# Reshaping a nanobody against 6-phosphogluconate dehydrogenase

The target was the NAD(+)-dependent, decarboxylating 6-phosphogluconate dehydrogenase (gndA) of *Haloferax volcanii*.

Target sequence: MQLGVIGLGRMGRIVVDRVLDAGHEVVAFDLSAEAVAAAADAGAEPADSVADLVDRLGDDKRIWLMVPAGDAVDATLDDLDPHLDGDDVVVDGGNSHFEESVRRAEACSAAYLDCGTSGGPAGAELGFSLMVGGPQWAYDELTPVFDAVATGPDGHGHMGDSGSGHYVKMVHNGVEYALMQAYGEGFELLAEGRYDLDLESVAKTWNNGAVIRSWLLELCEEAFREEGSDLGDVDDHVAGGSTGTWTVQEALEQEVPVPLIYQSLAERFGSRADDRFSRRLANRLRYGFGRHEVARKDD

Starting nanobody, numbered sequentially: QVQLVETGGGLVQPGGSLRLSCTASGFTFSKYAMNWVRQAPGKGLEWLSGISWSGGSTSYADSVKGRFTISRDNAKNTLYLQMNSLQPDDTAVYFCARTYYTTSDEWGHSKYSFDYWGQGTQVTVSS

Predicted structure:
Amino acid sequence: MQLGVIGLGRMGRIVVDRVLDAGHEVVAFDLSAEAVAAAADAGAEPADSVADLVDRLGDDKRIWLMVPAGDAVDATLDDLDPHLDGDDVVVDGGNSHFEESVRRAEACSAAYLDCGTSGGPAGAELGFSLMVGGPQWAYDELTPVFDAVATGPDGHGHMGDSGSGHYVKMVHNGVEYALMQAYGEGFELLAEGRYDLDLESVAKTWNNGAVIRSWLLELCEEAFREEGSDLGDVDDHVAGGSTGTWTVQEALEQEVPVPLIYQSLAERFGSRADDRFSRRLANRLRYGFGRHEVARKDD
Amino acid sequence: QVQLVETGGGLVQPGGSLRLSCTASGFTFSKYAMNWVRQAPGKGLEWLSGISWSGGSTSYADSVKGRFTISRDNAKNTLYLQMNSLQPDDTAVYFCARTYYTTSDEWGHSKYSFDYWGQGTQVTVSS
């Protein structure tokens, strides 16, 4: 089939390359001429604008968006919408908040599929896991494209109504935070514990038959192989957290307890602070109760 | 090396118009998306408008939609902003900025950033 792809960053190019490799046709546009030229070198038909991309597509347009979350999605939809009708399908493969995807689905003249995309840059070789929300008929129409982009036929699924794709992806990322924290704590205990261990070997052994095997654990093994068991000069400041924050906010709103996800997000926030007021007060209170010696900043 | 120089700012009465220009040098202008951004006194940066490398796609912040028009002339390496129906709250320093991609979210999704900026031109709207 013919697919329009708007947004040709790292992930957008993976979508283009995989769809072309599956024998489909791609019309590609990006704000960067360099990105468009690179996609054209790979076999895509270049477009000069969103309007030009639409003109190159036939009837019943199928368009995949891989632009930054936020205003860029809305700006792209504003450009597209005058050219769209109810027989067209737009896939938002980015990382938008699910409530924004519901709003966009209601406003869009085309059928709107919110597609949570997991796998990162490894999707070039392995394909992605795709969590898709929106109209069933639109999902079914794009199955050949999802087959090409996903790991395989089981690597994509229709989650439910509009917003459910980005919602399930959001919750997946919350779970990922908790798992990363749990692995981090376990390996820290091993690294600082009583035995002198080769943590690459531990991770490898665990990932070959243990109950806690995972792709995240495979990445732990790789990290220890590349950086050493002490993680060398890797910094302990953990950035990010937007989808983890969204997961916690949703859990609070639905009154569903997610204490492990909460704690993992709190640990990320704590990683960004060197001097915690709460700890200074707690330390001072030890003097107030038990007359313990208080550590001072200059000591 | 990379230079962006804004001109066309000044004092204008409410309801008036100005046309800003941004002359680019030190890079291949026609390969880059370009933007206008402003900073009002005591405020943070506000993105106003963007334009694709060819000039074929444009976008606008809600605050300026219908009043401002972005355009470019790739033969002259110049970006423009036509500003109509100016109001006192449009008073700001106006910058042109070049779009650059980063891979900045934790799952590899693209994020736009601006790697080069002009010095800015002052626009003052007062009676």

Every structure and every effect on binding described here was a computational prediction rather than a measurement.

## The CDR3 loop and its surroundings

The first design made the binder changes Y100T/T103E/S104N/H109Y, all in CDR3. The starting nanobody could not be placed reliably on the target, so the old residues had no assignable contacts. The variant's predicted grip neither tightened nor loosened. Its placement was just as uncertain, and the start remained the running best.

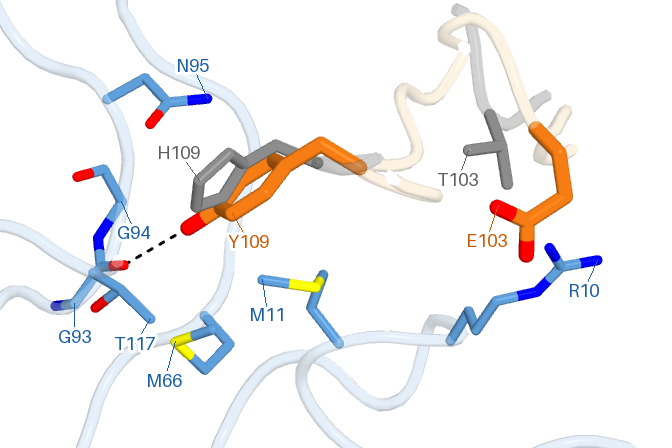
H109Y and T103E are shown near target R10, M11, M66 and N95, with old side chains gray, new ones orange and target residues blue. Throughout, dashed lines are the polar contacts of just the one model drawn; a bond that most other predictions lack is treated as absent in the text.

T103E/W107T altered two CDR3 residues, again without known partners. This variant showed unchanged predicted binding. It had no dependable position to interpret and was set aside.

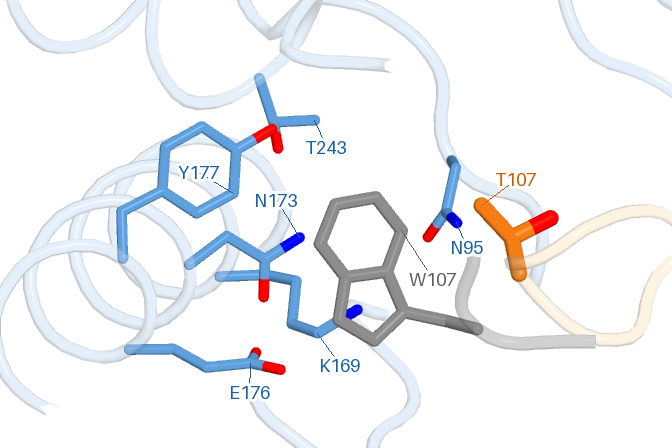
W107T is shown with target N173, E176, Y177 and T243.

S59Y/T103E/H109Y/S110D combined CDR2 and CDR3 changes on the same unplaced start. Relative to the running best, it greatly strengthened the predicted association and was carried forward. Binder Y59 lay against target L31 and A75. Binder Y109 nestled among target M11, M66, G94, N95 and T117, hydrogen-bonding to the backbone of T117. Binder D110 accepted backbone hydrogen bonds from target R10 and M11, as carboxylates often do at the start of a helix, while binder E103 had no consistent partner. Because T103E and H109Y had not sufficed in the first design, S59Y or S110D probably contributed.

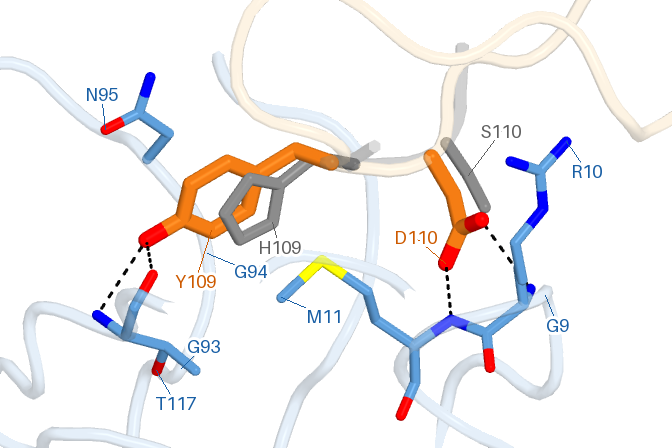
H109Y and S110D are shown with target G9, R10, M11, N95 and T117.

## CDR2 alongside CDR3

Next came G50L/W107T/D110R/K111T. In the binder, G50 had no lasting contact, D110 held the helix backbone, and K111 grazed target P68. Binder W107 rested on target N173, E176 and Y177 and hydrogen-bonded to T243. The modelled grip tightened, making this the running best. Binder L50 now met target L31, and binder R110 formed a salt bridge with target D30, whereas binder T107 made only glancing contacts. Binder Y59 left target L31 and gained a hydrogen bond to D79. The leucine pairing and salt bridge may have outweighed the lost tryptophan contacts, though no change was isolated.

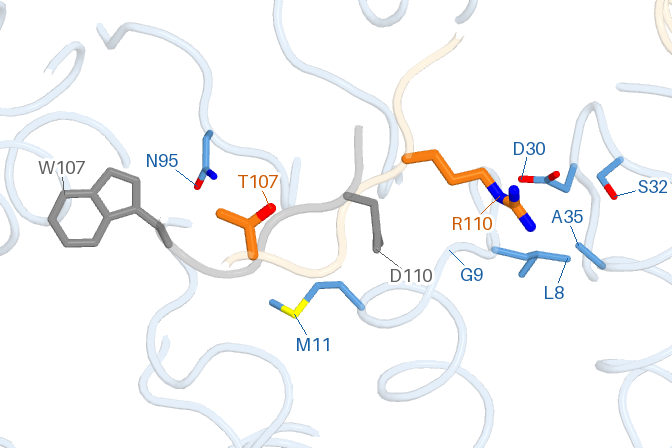
D110R and W107T are shown with target G9, M11, D30 and N95.

E103H/D105W replaced a glutamate that now touched target G9 and hydrogen-bonded to the R10 backbone, along with an unengaged aspartate. The variant showed sharply reduced predicted binding and was dropped. It could no longer be placed reliably. Losing the carboxylate or adding a bulky ring could each have been responsible.

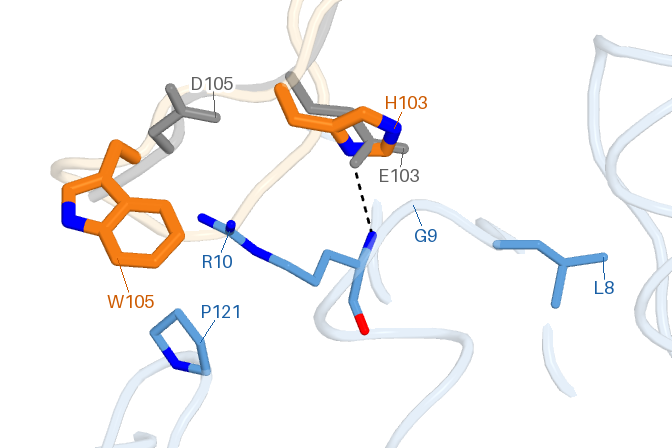
E103H and D105W are shown with target G9, R10 and P121.

W53T/G56V/Y112V altered a tryptophan spanning target D30 to A33 and D48, a glycine skimming target S49, and a tyrosine against target L31 and P68. The predicted association hardly altered, and the running best stood. Binder T53 hydrogen-bonded to the backbone of target L31 and A33, while both valines made only faint contact. Those bonds, with a new salt bridge from binder K31 to target E34, may have offset the lost aromatic packing.

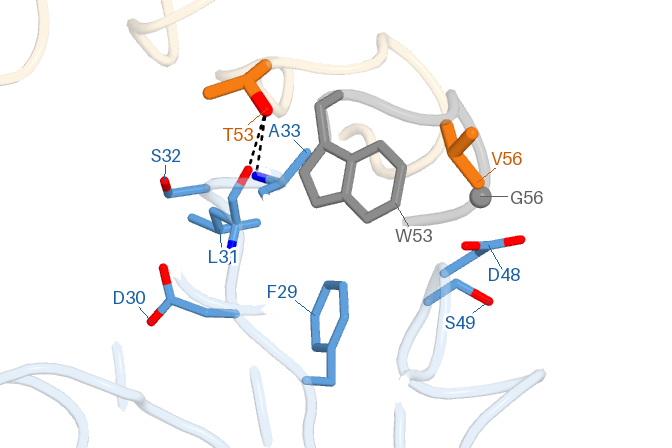
W53T and G56V are shown with target L31, S32, A33, D48 and S49.

In Y100T/S104N/D105P/R110V, only the outgoing arginine had steady partners, target G9 and D30. The computed grip tightened greatly, and this became the running best. Binder V110 leaned on target P68, P105 brushed target P121, and T100 and N104 stayed unengaged. Binder Y101 gained a hydrogen bond to target D30, and binder K31 regained a backbone bond to target A33. These modest shifts did not explain so large a gain, although proline may have stiffened the loop in a useful shape.

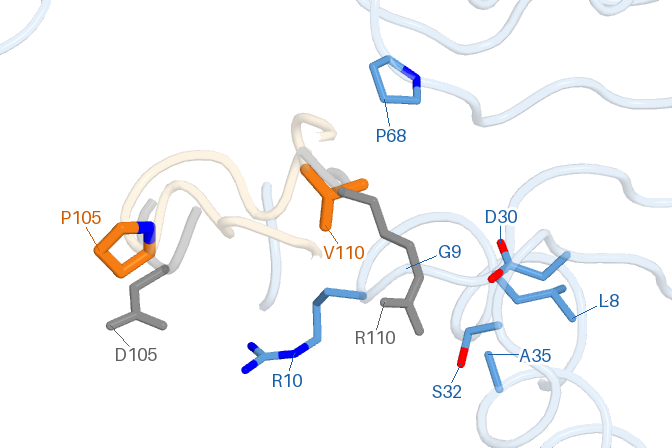
R110V and D105P are shown with target G9, R10, D30 and P68.

## Around binder position 102

T102K/Y116V changed two residues without stable target contacts. The variant showed essentially unchanged predicted binding and was not kept. Neither replacement engaged the target, which probably explained the indifference.

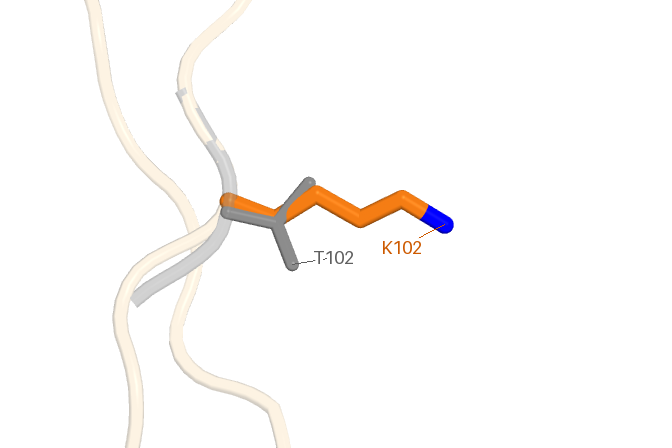
T102K is shown, with no target residue near enough to draw.

T58K/T102K/Y116V added a change at an equally unengaged CDR2 threonine. Relative to the running best, it made little difference to the modelled association and was left behind. Binder K58 apparently had no partner for its charge.

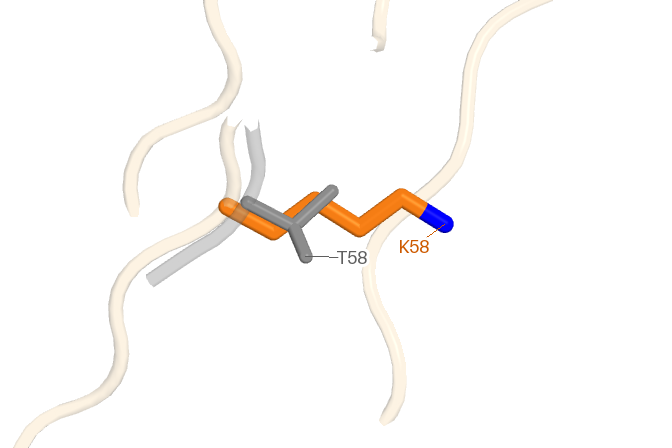
T58K is shown, with no target residue in drawing range.

T102K/V110I paired the lysine with an enlargement of the valine beside target P68. The predicted grip stayed about the same, and the running best was retained. Binder I110 reached target G9 as well as P68, but the extra contact seemed to add little.

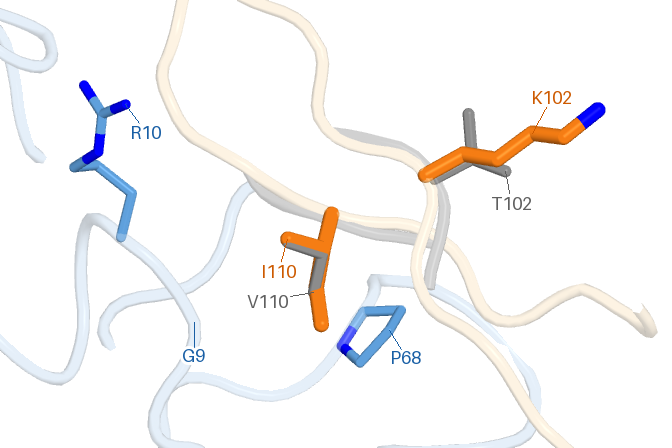
V110I and T102K are shown with target G9, R10 and P68.

Y101R/T102K replaced a tyrosine that hydrogen-bonded to target D30 and lay against D30 and S32. The variant showed reduced predicted binding and was discarded. Binder R101 formed a salt bridge with target D30 and bonded to the L8 backbone, yet the binder lost contacts at target A33, M66 and A72. Since T102K had been tolerated elsewhere, arginine was the likelier cause, perhaps making its ion pair at the expense of the surrounding fit.

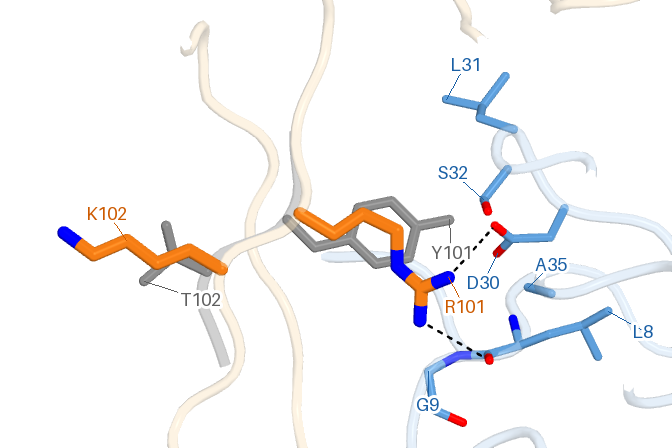
Y101R and T102K are shown with target L8, D30 and S32.

S30R/T102K/Y116V combined the two noncontacting positions with a CDR1 serine that grazed target A33. It left the computed association about level and was not adopted. Binder R30 still only grazed that alanine, which offered no complementary charge.

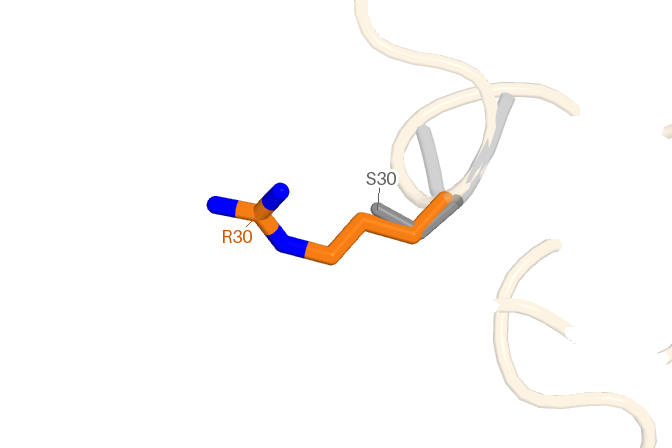
S30R is shown, with no target residue close enough to include.

## The surface around target L31

In T99L/T111K/S113T/Y116V, the only old contact was a light one between binder T111 and target P68. The predicted grip tightened slightly, giving a new running best. Binder L99 settled against target L31, the restored K111 still skimmed target P68, and the other two made no steady contact. Further burial of the target leucine was a plausible reason, though T99L was never tested alone.

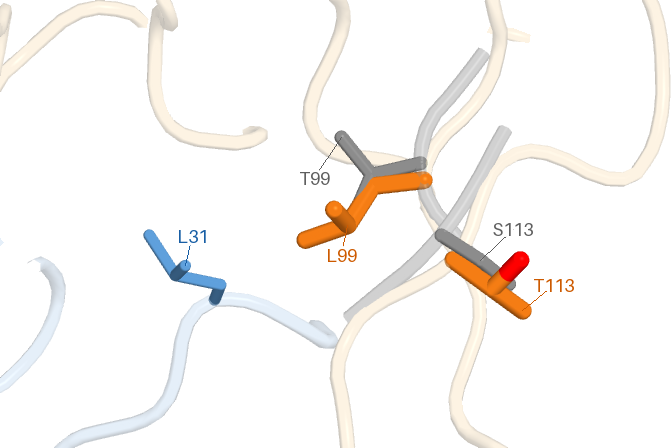
T99L and S113T are shown with target L31.

Y59W enlarged a ring that rested on target A75 and D79 and hydrogen-bonded to the latter. The variant showed much the same predicted binding, so tyrosine stayed. Binder W59 reached target L31 and bonded to the A75 backbone, but binder positions 57 and 59 both lost their hydrogen bonds to target D79. Gains and losses probably cancelled.

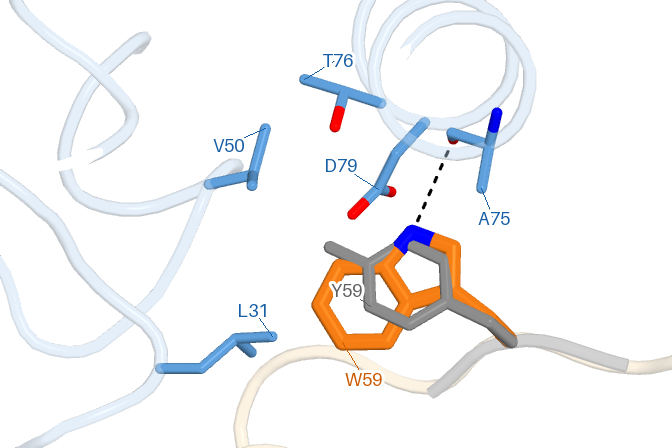
Y59W is shown with target L31, A75 and D79.

Y101F/K111T removed the hydroxyl bonded to target D30 and shortened the lysine brushing target P68. The modelled association barely moved, and the running best stood. Binder F101 lay against target L31 and S32, while binder T111 kept the faint proline contact. Together with the arginine result, this suggested that the ring at position 101 mattered more than its hydrogen bond.

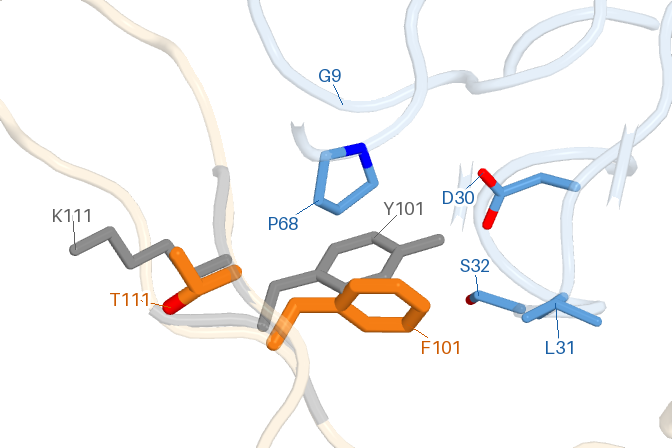
Y101F and K111T are shown with target D30, L31, S32 and P68.

A33S/V110R changed a binder alanine touching target L31 and the valine against target P68. The predicted grip tightened slightly, and both changes were kept. Binder S33 preserved the leucine contact and added a hydrogen bond to its backbone. Binder R110 restored the salt bridge to target D30, which lost its bond to binder Y101, and binder W53 gained contacts with target F29 and V36. Either new polar interaction could have helped.

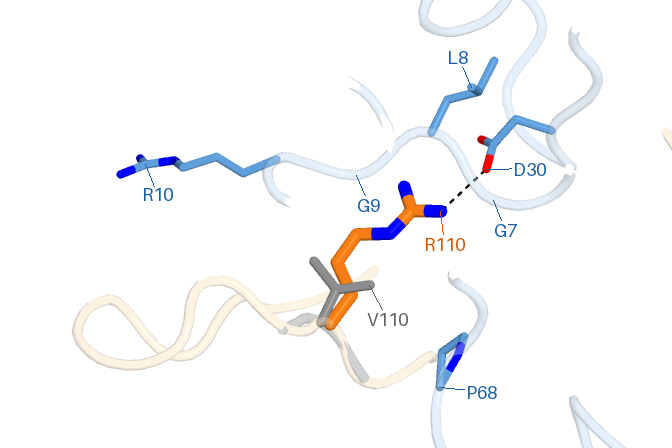
V110R is shown with target G9, D30 and P68.

## What this target wants from a binder

That design was the overall best, with far stronger predicted binding than the start and a confidently modelled interface. It carried A33S/G50L/S59Y/T99L/Y100T/T103E/S104N/D105P/W107T/H109Y/S110R/S113T/Y116V.

Best sequence: QVQLVETGGGLVQPGGSLRLSCTASGFTFSKYSMNWVRQAPGKGLEWLSLISWSGGSTYYADSVKGRFTISRDNAKNTLYLQMNSLQPDDTAVYFCARLTYTENPETGYRKYTFDVWGQGTQVTVSS

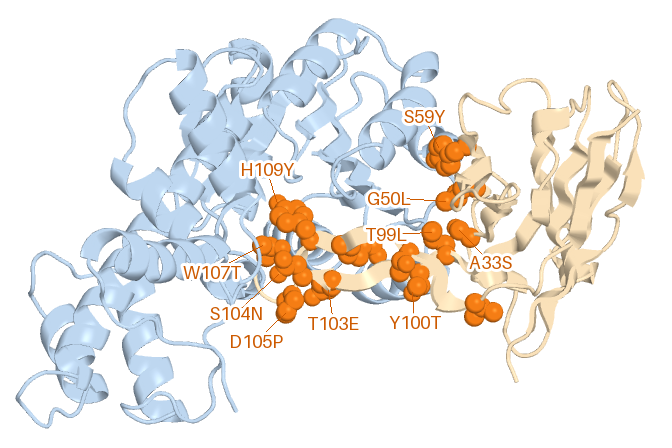
The whole complex is shown with the target pale blue, the binder pale orange and side chains that differ from the start as orange spheres.

The predictions favored surrounding target L31 with nonpolar and aromatic side chains, supplied by binder L50, W53, L99 and Y112. They also favored designs with tyrosine at binder 109, beside target M11 and M66, and a hydrogen-bonding aromatic at binder 59, beside target A75 and D79. Small polar residues at binder 33, 54 and 57 bonded to the target backbone, and binder E103 paired with target R10. Binder 110 accommodated several chemistries, including arginine for target D30 or a branched hydrophobic residue for target P68. Even the rings at binder 53 and 112 were replaceable in a design that gained other contacts.

The predictions argued against arginine in place of the aromatic at binder 101, and against E103H/D105W together. Positive charge at binder 30, 58 or 102 brought no evident benefit. Because most changes came in groups, the support was firmer for these combinations than for any single residue.